Biochemist: What surface does this minibinder cover? The target is a DUF371 domain-containing protein from Desulfurococcaceae, possibly just one domain of it.

Target: MEGCEVYVDVVKFKGHENIKATHKTTLEITKEDYLTPRGDCIIGVSASKGLSDLRPEVKQALKSSKSRVFLLIVDAEGNYDVVSGVGDPRLELSDPTRIIVRKSNYISPNTLFINADKAAKDLNVNIIRNLRSGNQAIALIVVLTCKN

Starting binder: MKALTKEEAKEYIRKIAKKFGLTDRQLEILLTNIDLAYDLAAPPDISNKEFKRRFAEAQEKLRKENKQ

The two are predicted to dock like this:
């Protein structure tokens, strides 16, 4: 069978004036409404979902190393970026608060996907500037499972 | 909700766009990136490294086309 099955979820979030987005290996969106001094991977706060809140079929699709995963970020002005990586059967997807994307293959309960092509420091600078103004944004999580 | 075809996913995204008040430009961005991701992922047996390379090339082409 040719083609791919698609799984989609959405997370609404806000920027914050203290966003640095300088972390080299991760990016994070969090349900918390504050940004701690250590939050150089945080690109969004006040998220509508943490990892545990994702749709069950999306979480199931993420638990395969064959799944290709995309995080599409669109800000209020229409600037965008796309982060791509892979799923993994070890993903727990259980953190109630945080969603973290990783360039490495490290996994914790807050990891959405791994082997990503971008981390916080790699994101479109226009998005980061707009997020520092506190504006809203949307993240679309897309999981593709394709049969060989 | 079950797995979606590409077209079903795009329709779901249109509903999201309406619900969140996305502009036509924001919706176009989402739909175009779904098409791009799907088309590059559909061929079998592409390594993750090769997929990333192809995806980066396609994103650059898309950026140039959007300036025309």

Structural biologist: Mostly a greasy face of beta strands, including the target's Val6, Val8, Phe70, Leu72 and Leu140, with Arg55 and Arg68 at the margins. The binder lays three helices across it. The structures and binding changes here are all predictions, not measurements. Each trial is compared with the reference, the best design so far.

Biochemist: What does K6W, in helix 1, do to the interaction?

Structural biologist: Nothing notable is predicted. Lysine grazes the target's Val6 and tryptophan rests against it, but other contacts are traded, with no net benefit. Lysine stays.

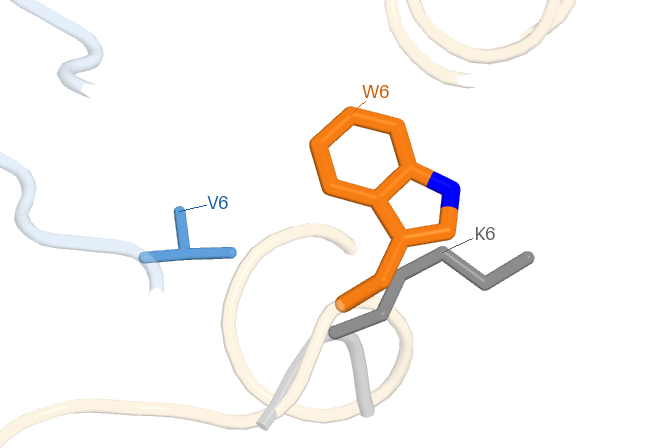
K6W beside the target's Val6, with the old side chain gray, the new one orange and target residues blue. Throughout, dashed lines are the polar contacts of just the one model drawn; the text goes by what most predictions agree on, which may be fewer bonds.

Biochemist: Is A9L, in the same helix, enhancing, neutral or detrimental?

Structural biologist: Strongly detrimental, as modelled. Alanine touches the target's Val6, and leucine adds Val8 and Val142, but the binder's Tyr12 loses its hydrogen bond to the target's Arg55. The extra bulk may unseat the helix.

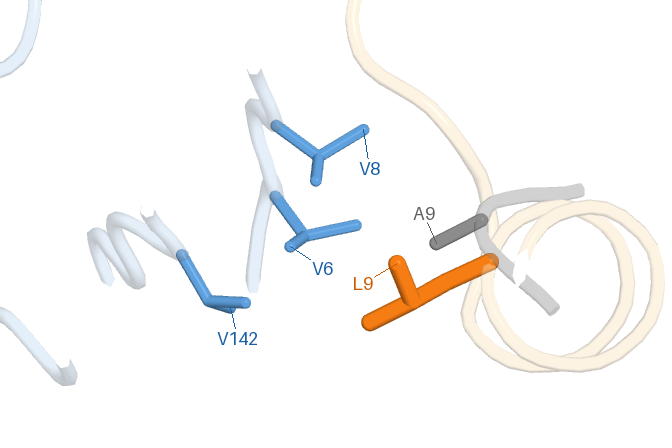
A9L with the target's Val6, Val8 and Val142.

Biochemist: What happens to binding with A37G, in helix 2?

Structural biologist: It is predicted to fall. Alanine's methyl sits against the target's Phe70, whereas glycine only skims Phe70 and Leu144. Glycine probably also makes the helix less stable.

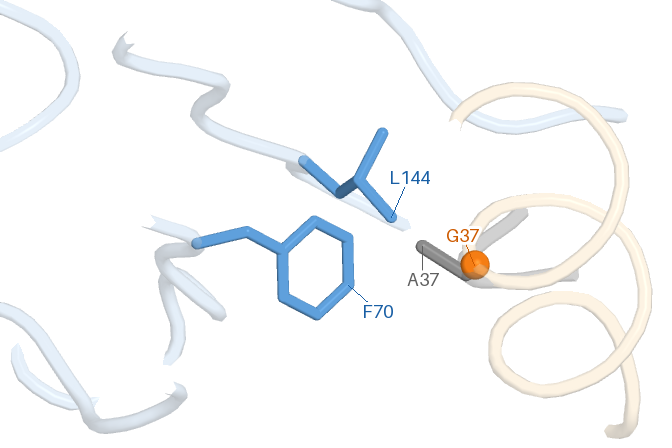
A37G with the target's Phe70 and Leu144.

Biochemist: What does A41I do, further along that helix?

Structural biologist: It greatly loosens the predicted interaction. Alanine lies just within reach of the target's Cys4, Arg68, Leu144 and Cys146. Isoleucine yields no reliable bound structure, so crowding is only a guess.

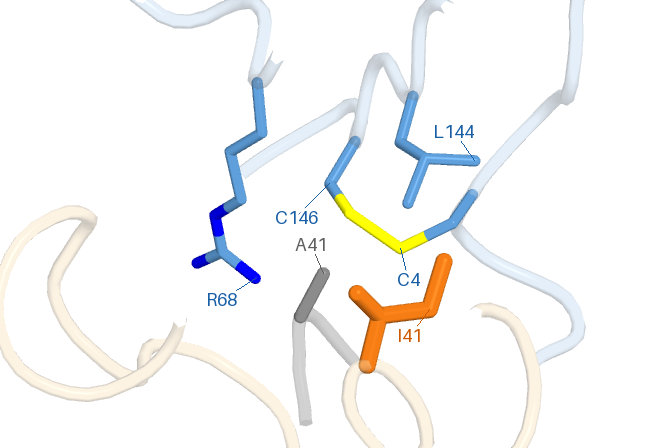
A41I with the target's Cys4, Arg68, Leu144 and Cys146.

Biochemist: How would you classify I46Q, in the loop before helix 3?

Structural biologist: Highly detrimental in the prediction. Isoleucine's backbone hydrogen-bonds to the target's Arg68, and with glutamine the binder's placement becomes uncertain. Glutamine has the same backbone, so perhaps isoleucine's side chain holds the loop in shape.

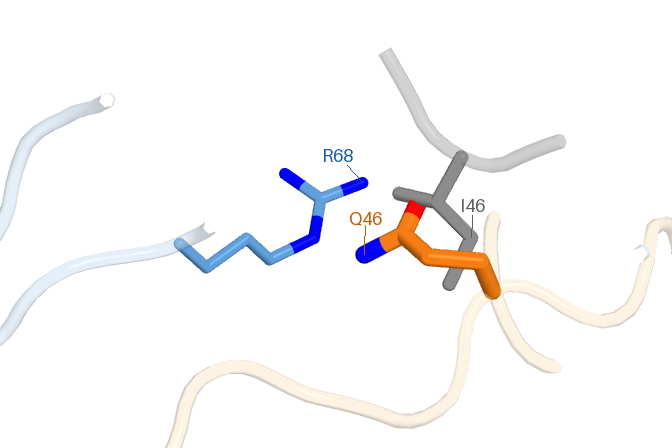
I46Q near the target's Arg68, with the variant laid onto the earlier pose.

Biochemist: What happens with S47W, next door?

Structural biologist: Predicted binding drops sharply. Serine hardly reaches the target's Arg68, while tryptophan lies against Arg68 and Phe70. However, the binder shifts, and its Leu4 and Ala9 leave the target's Val6. The ring may be too large to accommodate.

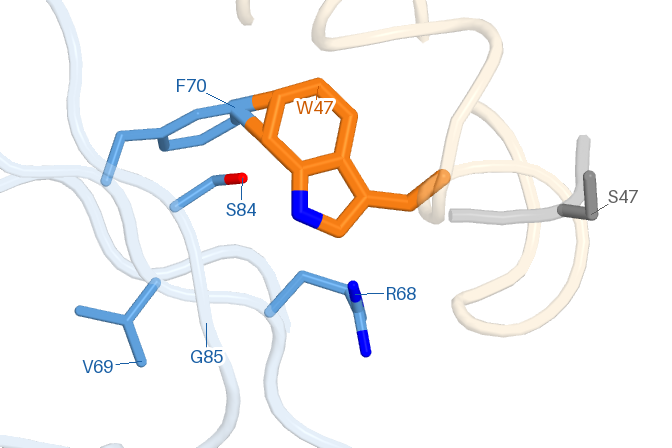
S47W with the target's Arg68, Phe70 and Ser84, the old binder laid onto the new pose.

Biochemist: What does F20V, in helix 1, do?

Structural biologist: It loosens the modelled interaction considerably. Phenylalanine spans the target's Val10, Lys12 and Ile138, while valine only brushes Val10. It seems too short to cover that patch.

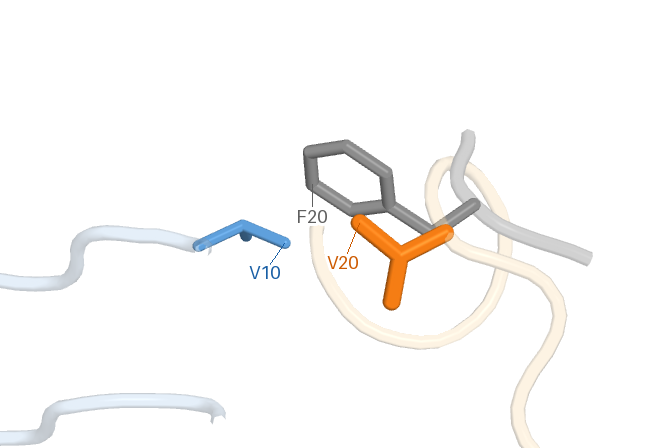
F20V near the target's Val10, the old binder laid onto the new pose.

Biochemist: How does F55L, in helix 3, classify?

Structural biologist: Enhancing, by prediction, and it becomes the reference. Leucine keeps phenylalanine's contacts with the target's Phe70 and Val82 but gives up Ser84. The binder shifts, losing some contact with the target's Val6, while its Tyr12 gains a hydrogen bond to the target's Asp9. The smaller hydrophobe may allow better seating.

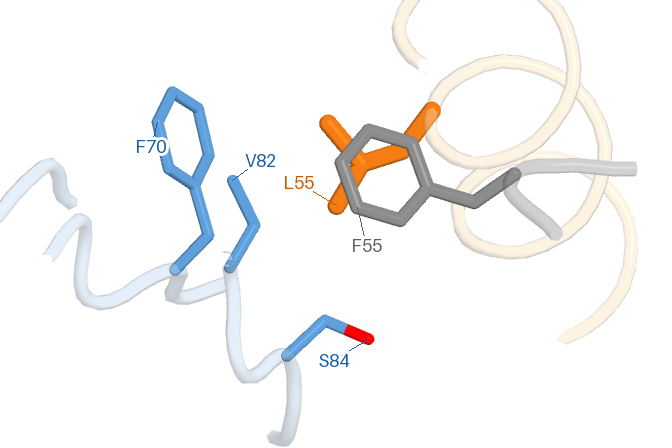
F55L with the target's Phe70, Val82 and Ser84.

Biochemist: What happens with Y12R, in helix 1?

Structural biologist: Expected binding falls steeply. Tyrosine lies against the target's Val8 and Arg55 and hydrogen-bonds to Asp9. Arginine keeps Val8, loses that bond and brings positive charge near Arg55 as the binder moves. Losing the ring and adding repulsion could both hurt.

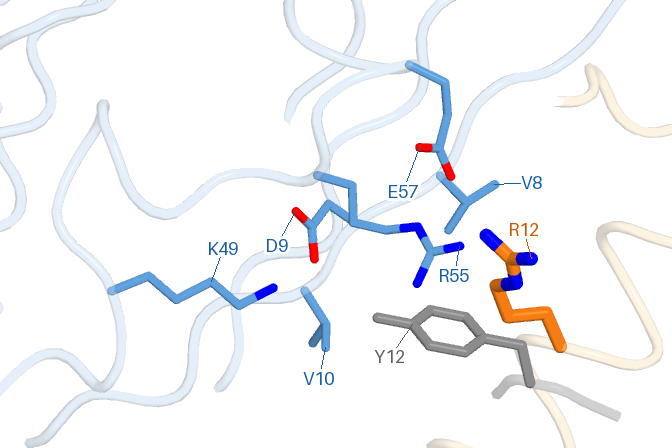
Y12R with the target's Val8, Asp9 and Arg55.

Biochemist: What does I34V do, in helix 2?

Structural biologist: The predicted interaction holds. Isoleucine presses on the target's Leu140 and valine only grazes it, so the missing carbon seems to matter little. The reference keeps isoleucine.

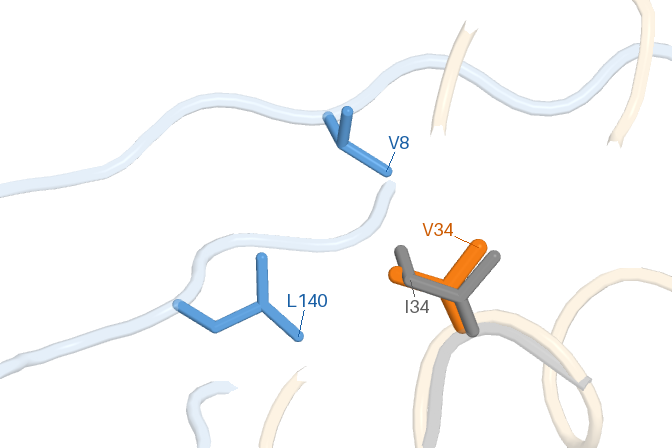
I34V with the target's Val8 and Leu140.

Biochemist: How do you classify Y12W together with L30V, in helix 2?

Structural biologist: Severely detrimental, as computed. The reference has Tyr12 on the target's Val8, Asp9 and Arg55, and Leu30 on the target's Ile138 and Leu140. The variant has no trustworthy placement, and either mutation could be responsible.

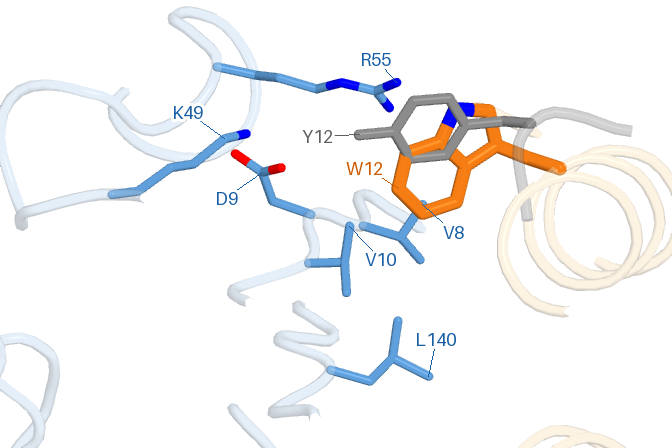
Y12W with the target's Val8, Asp9 and Arg55.

Biochemist: What happens with L4Y, in the N-terminal loop, plus Y38F, in helix 2?

Structural biologist: Binding is predicted to decline. Leu4 only skims the target's Val6 and Arg55, whereas Tyr4 contacts Val6 and Val8 and forms a backbone hydrogen bond with Val6. Phe38 keeps the target's Val6 and adds Phe70, Val142 and Leu144. But the binder shifts, and its Tyr12 loses the target's Asp9 and Arg55. That may outweigh the gains, though the two mutations cannot be separated.

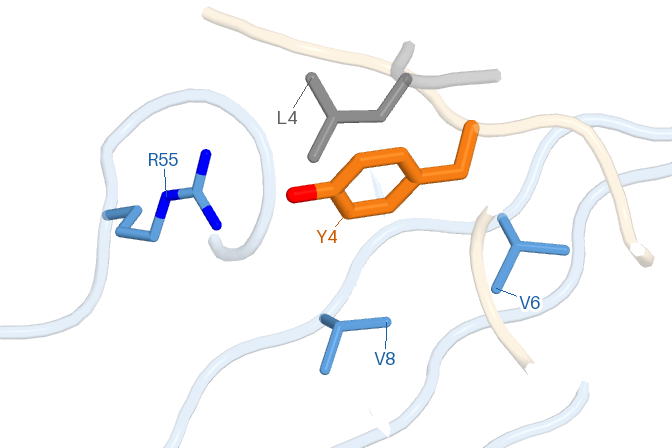
L4Y with the target's Val6, Val8 and Arg55.

Biochemist: What does N48G do, at the start of helix 3?

Structural biologist: It weakens the predicted interaction drastically. Asparagine rests on the target's Arg68 and Val86, and glycine gives no dependable complex. Lost contact and added flexibility are both plausible causes.

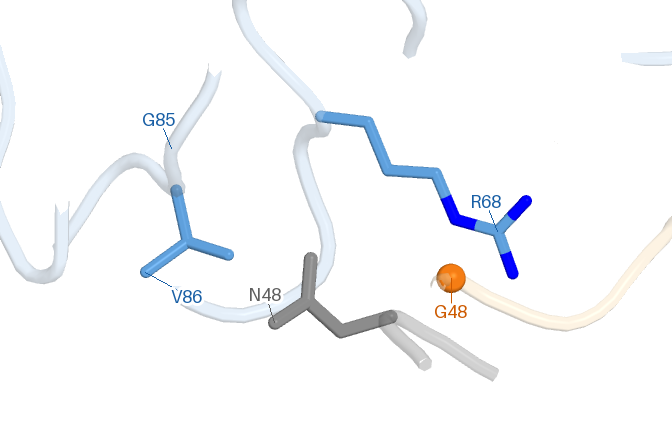
N48G with the target's Arg68, Gly85 and Val86.

Biochemist: And how do you classify A3G, in the N-terminal loop?

Structural biologist: Enhancing in the model, so it joins F55L in the reference. Alanine leans on the target's Glu5 and Tyr7, while glycine hydrogen-bonds to Tyr7 through its backbone. The binder shifts, and its Leu4 regains a backbone bond with the target's Val6, although its Tyr12 loses the bond to the target's Asp9. Flexibility may help the loop follow the strand.

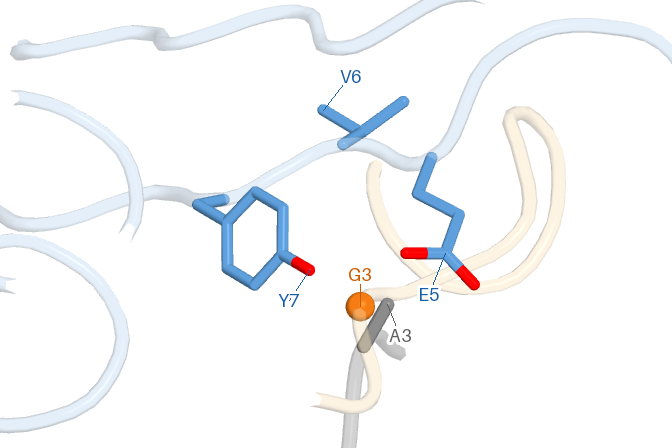
A3G with the target's Glu5, Val6 and Tyr7.

Biochemist: What happens with N33V, in helix 2?

Structural biologist: Predicted binding goes far down. Asparagine touches the target's Leu72, and valine adds Leu140, but the binder moves and its Leu4 and Ala9 come off the target's Val6. Valine's branching may fit poorly in this helix, despite the greasy surroundings.

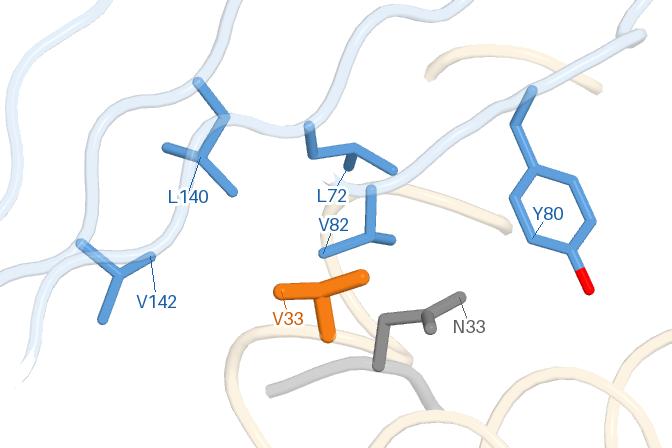
N33V with the target's Leu72, Leu140 and Val142.

Biochemist: What does Y12R do when combined with L40Y, in helix 2?

Structural biologist: The pair greatly loosens the computed interaction. Tyr12 contacts the target's Val8, whereas Arg12 has no lasting partner, and neither residue at position 40 has one. The earlier Y12R result makes arginine a suspect, but this trial cannot divide the blame.

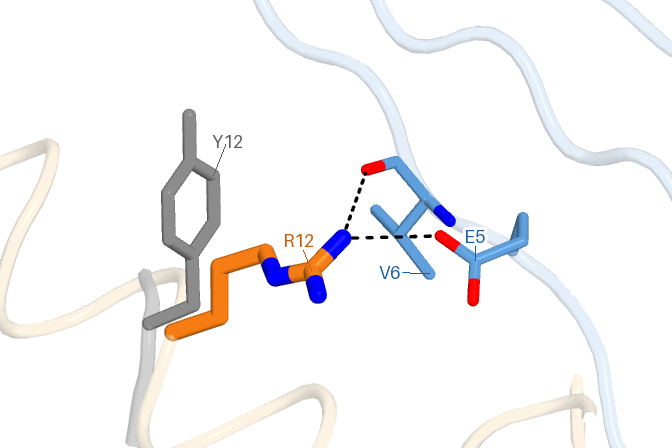
Y12R with the target's Glu5 and Val6, the old binder laid onto the new pose.

Biochemist: How would you classify L40Y alone?

Structural biologist: Detrimental in the prediction, though less so than the pair, which suggests Y12R adds harm. Neither leucine nor tyrosine consistently touches the target, so local contacts don't explain the loss.

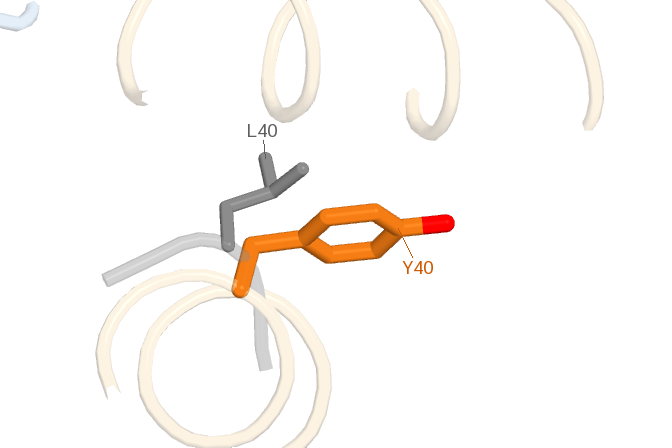
L40Y, with no target residue close enough to be drawn.

Biochemist: What happens with D45G, in the loop before helix 3, plus Q59V, within that helix?

Structural biologist: Predicted binding goes up, and both enter the reference. Asp45 only brushes the target's Asn148, and glycine makes no lasting contact. Gln59 skims the target's Tyr80 and Val82, while valine settles against Tyr80. The binder shifts, restoring the bond from its Tyr12 to the target's Asp9. A freer loop or better hydrophobic packing could help, but neither mutation is isolated.

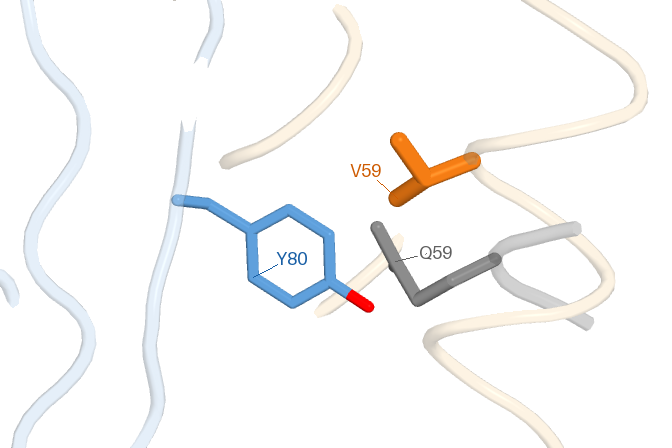
Q59V with the target's Tyr80, the old binder laid onto the new pose.

Biochemist: What does N48S do?

Structural biologist: It loosens the predicted interaction, so asparagine stays. Both residues hydrogen-bond to the target's Arg68 and touch Phe70, which leaves the loss unexplained locally. Elsewhere, the binder's Leu4 and Ile34 lose the target's Val8.

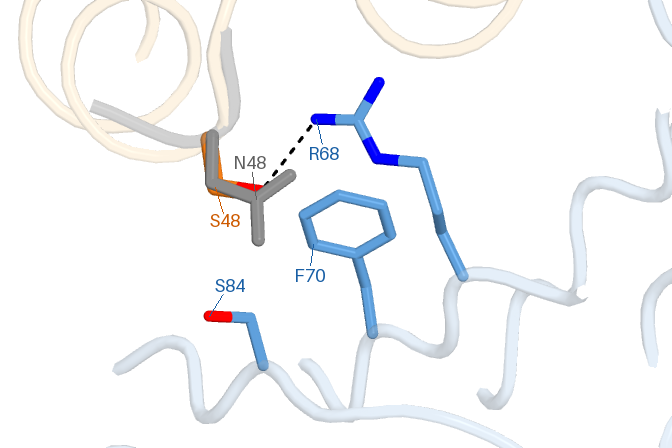
N48S with the target's Arg68, Phe70 and Ser84.

Biochemist: Which design is best overall?

Structural biologist: The one carrying A3G, D45G, F55L and Q59V. It is predicted to bind far better than the starting design, with a confidently modelled interface.

Final binder: MKGLTKEEAKEYIRKIAKKFGLTDRQLEILLTNIDLAYDLAAPPGISNKEFKRRLAEAVEKLRKENKQ

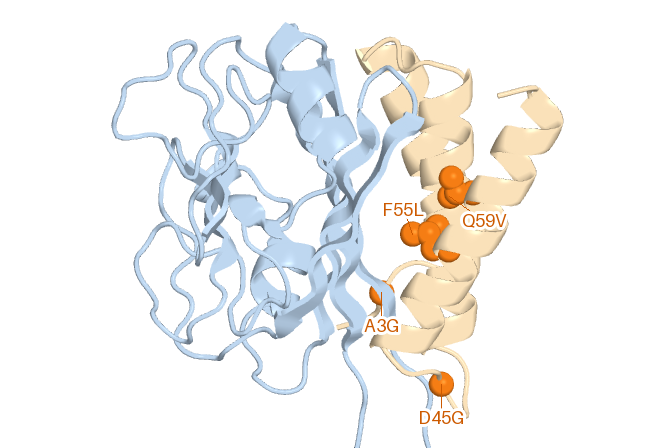
The final complex, with the target pale blue, the binder pale orange and side chains that differ from the start as orange spheres.

Biochemist: So what does this target want from a binder?

Structural biologist: The predictions favor closely fitted hydrophobic coverage with polar anchors around it. The binder's Ile29, Leu30 and Ile34 cover the target's Leu72, Val74, Ile138 and Leu140, with valine tolerated at 34. Aromatics suit two binder positions: Tyr12 at the target's Val8, Asp9 and Arg55, and Phe20 by its Lys12 and Ile138. Near the target's Arg68, the preference is for Ile46 and Asn48, and over its Tyr80, for Leu55. Gly3 suits the loop that hydrogen-bonds along the target's first strand, while Gly45 and Val59 are supported only as a pair.

The predictions argue against bulky replacements for the binder's Ala9, Ala41 and Ser47, against trimming Phe20, Ala37 or Asn48, and against arginine at 12, valine at 33, tyrosine at 40 or glutamine at 46. Extra contacts at one position often come with losses elsewhere, so the fit of the whole binder is what counts.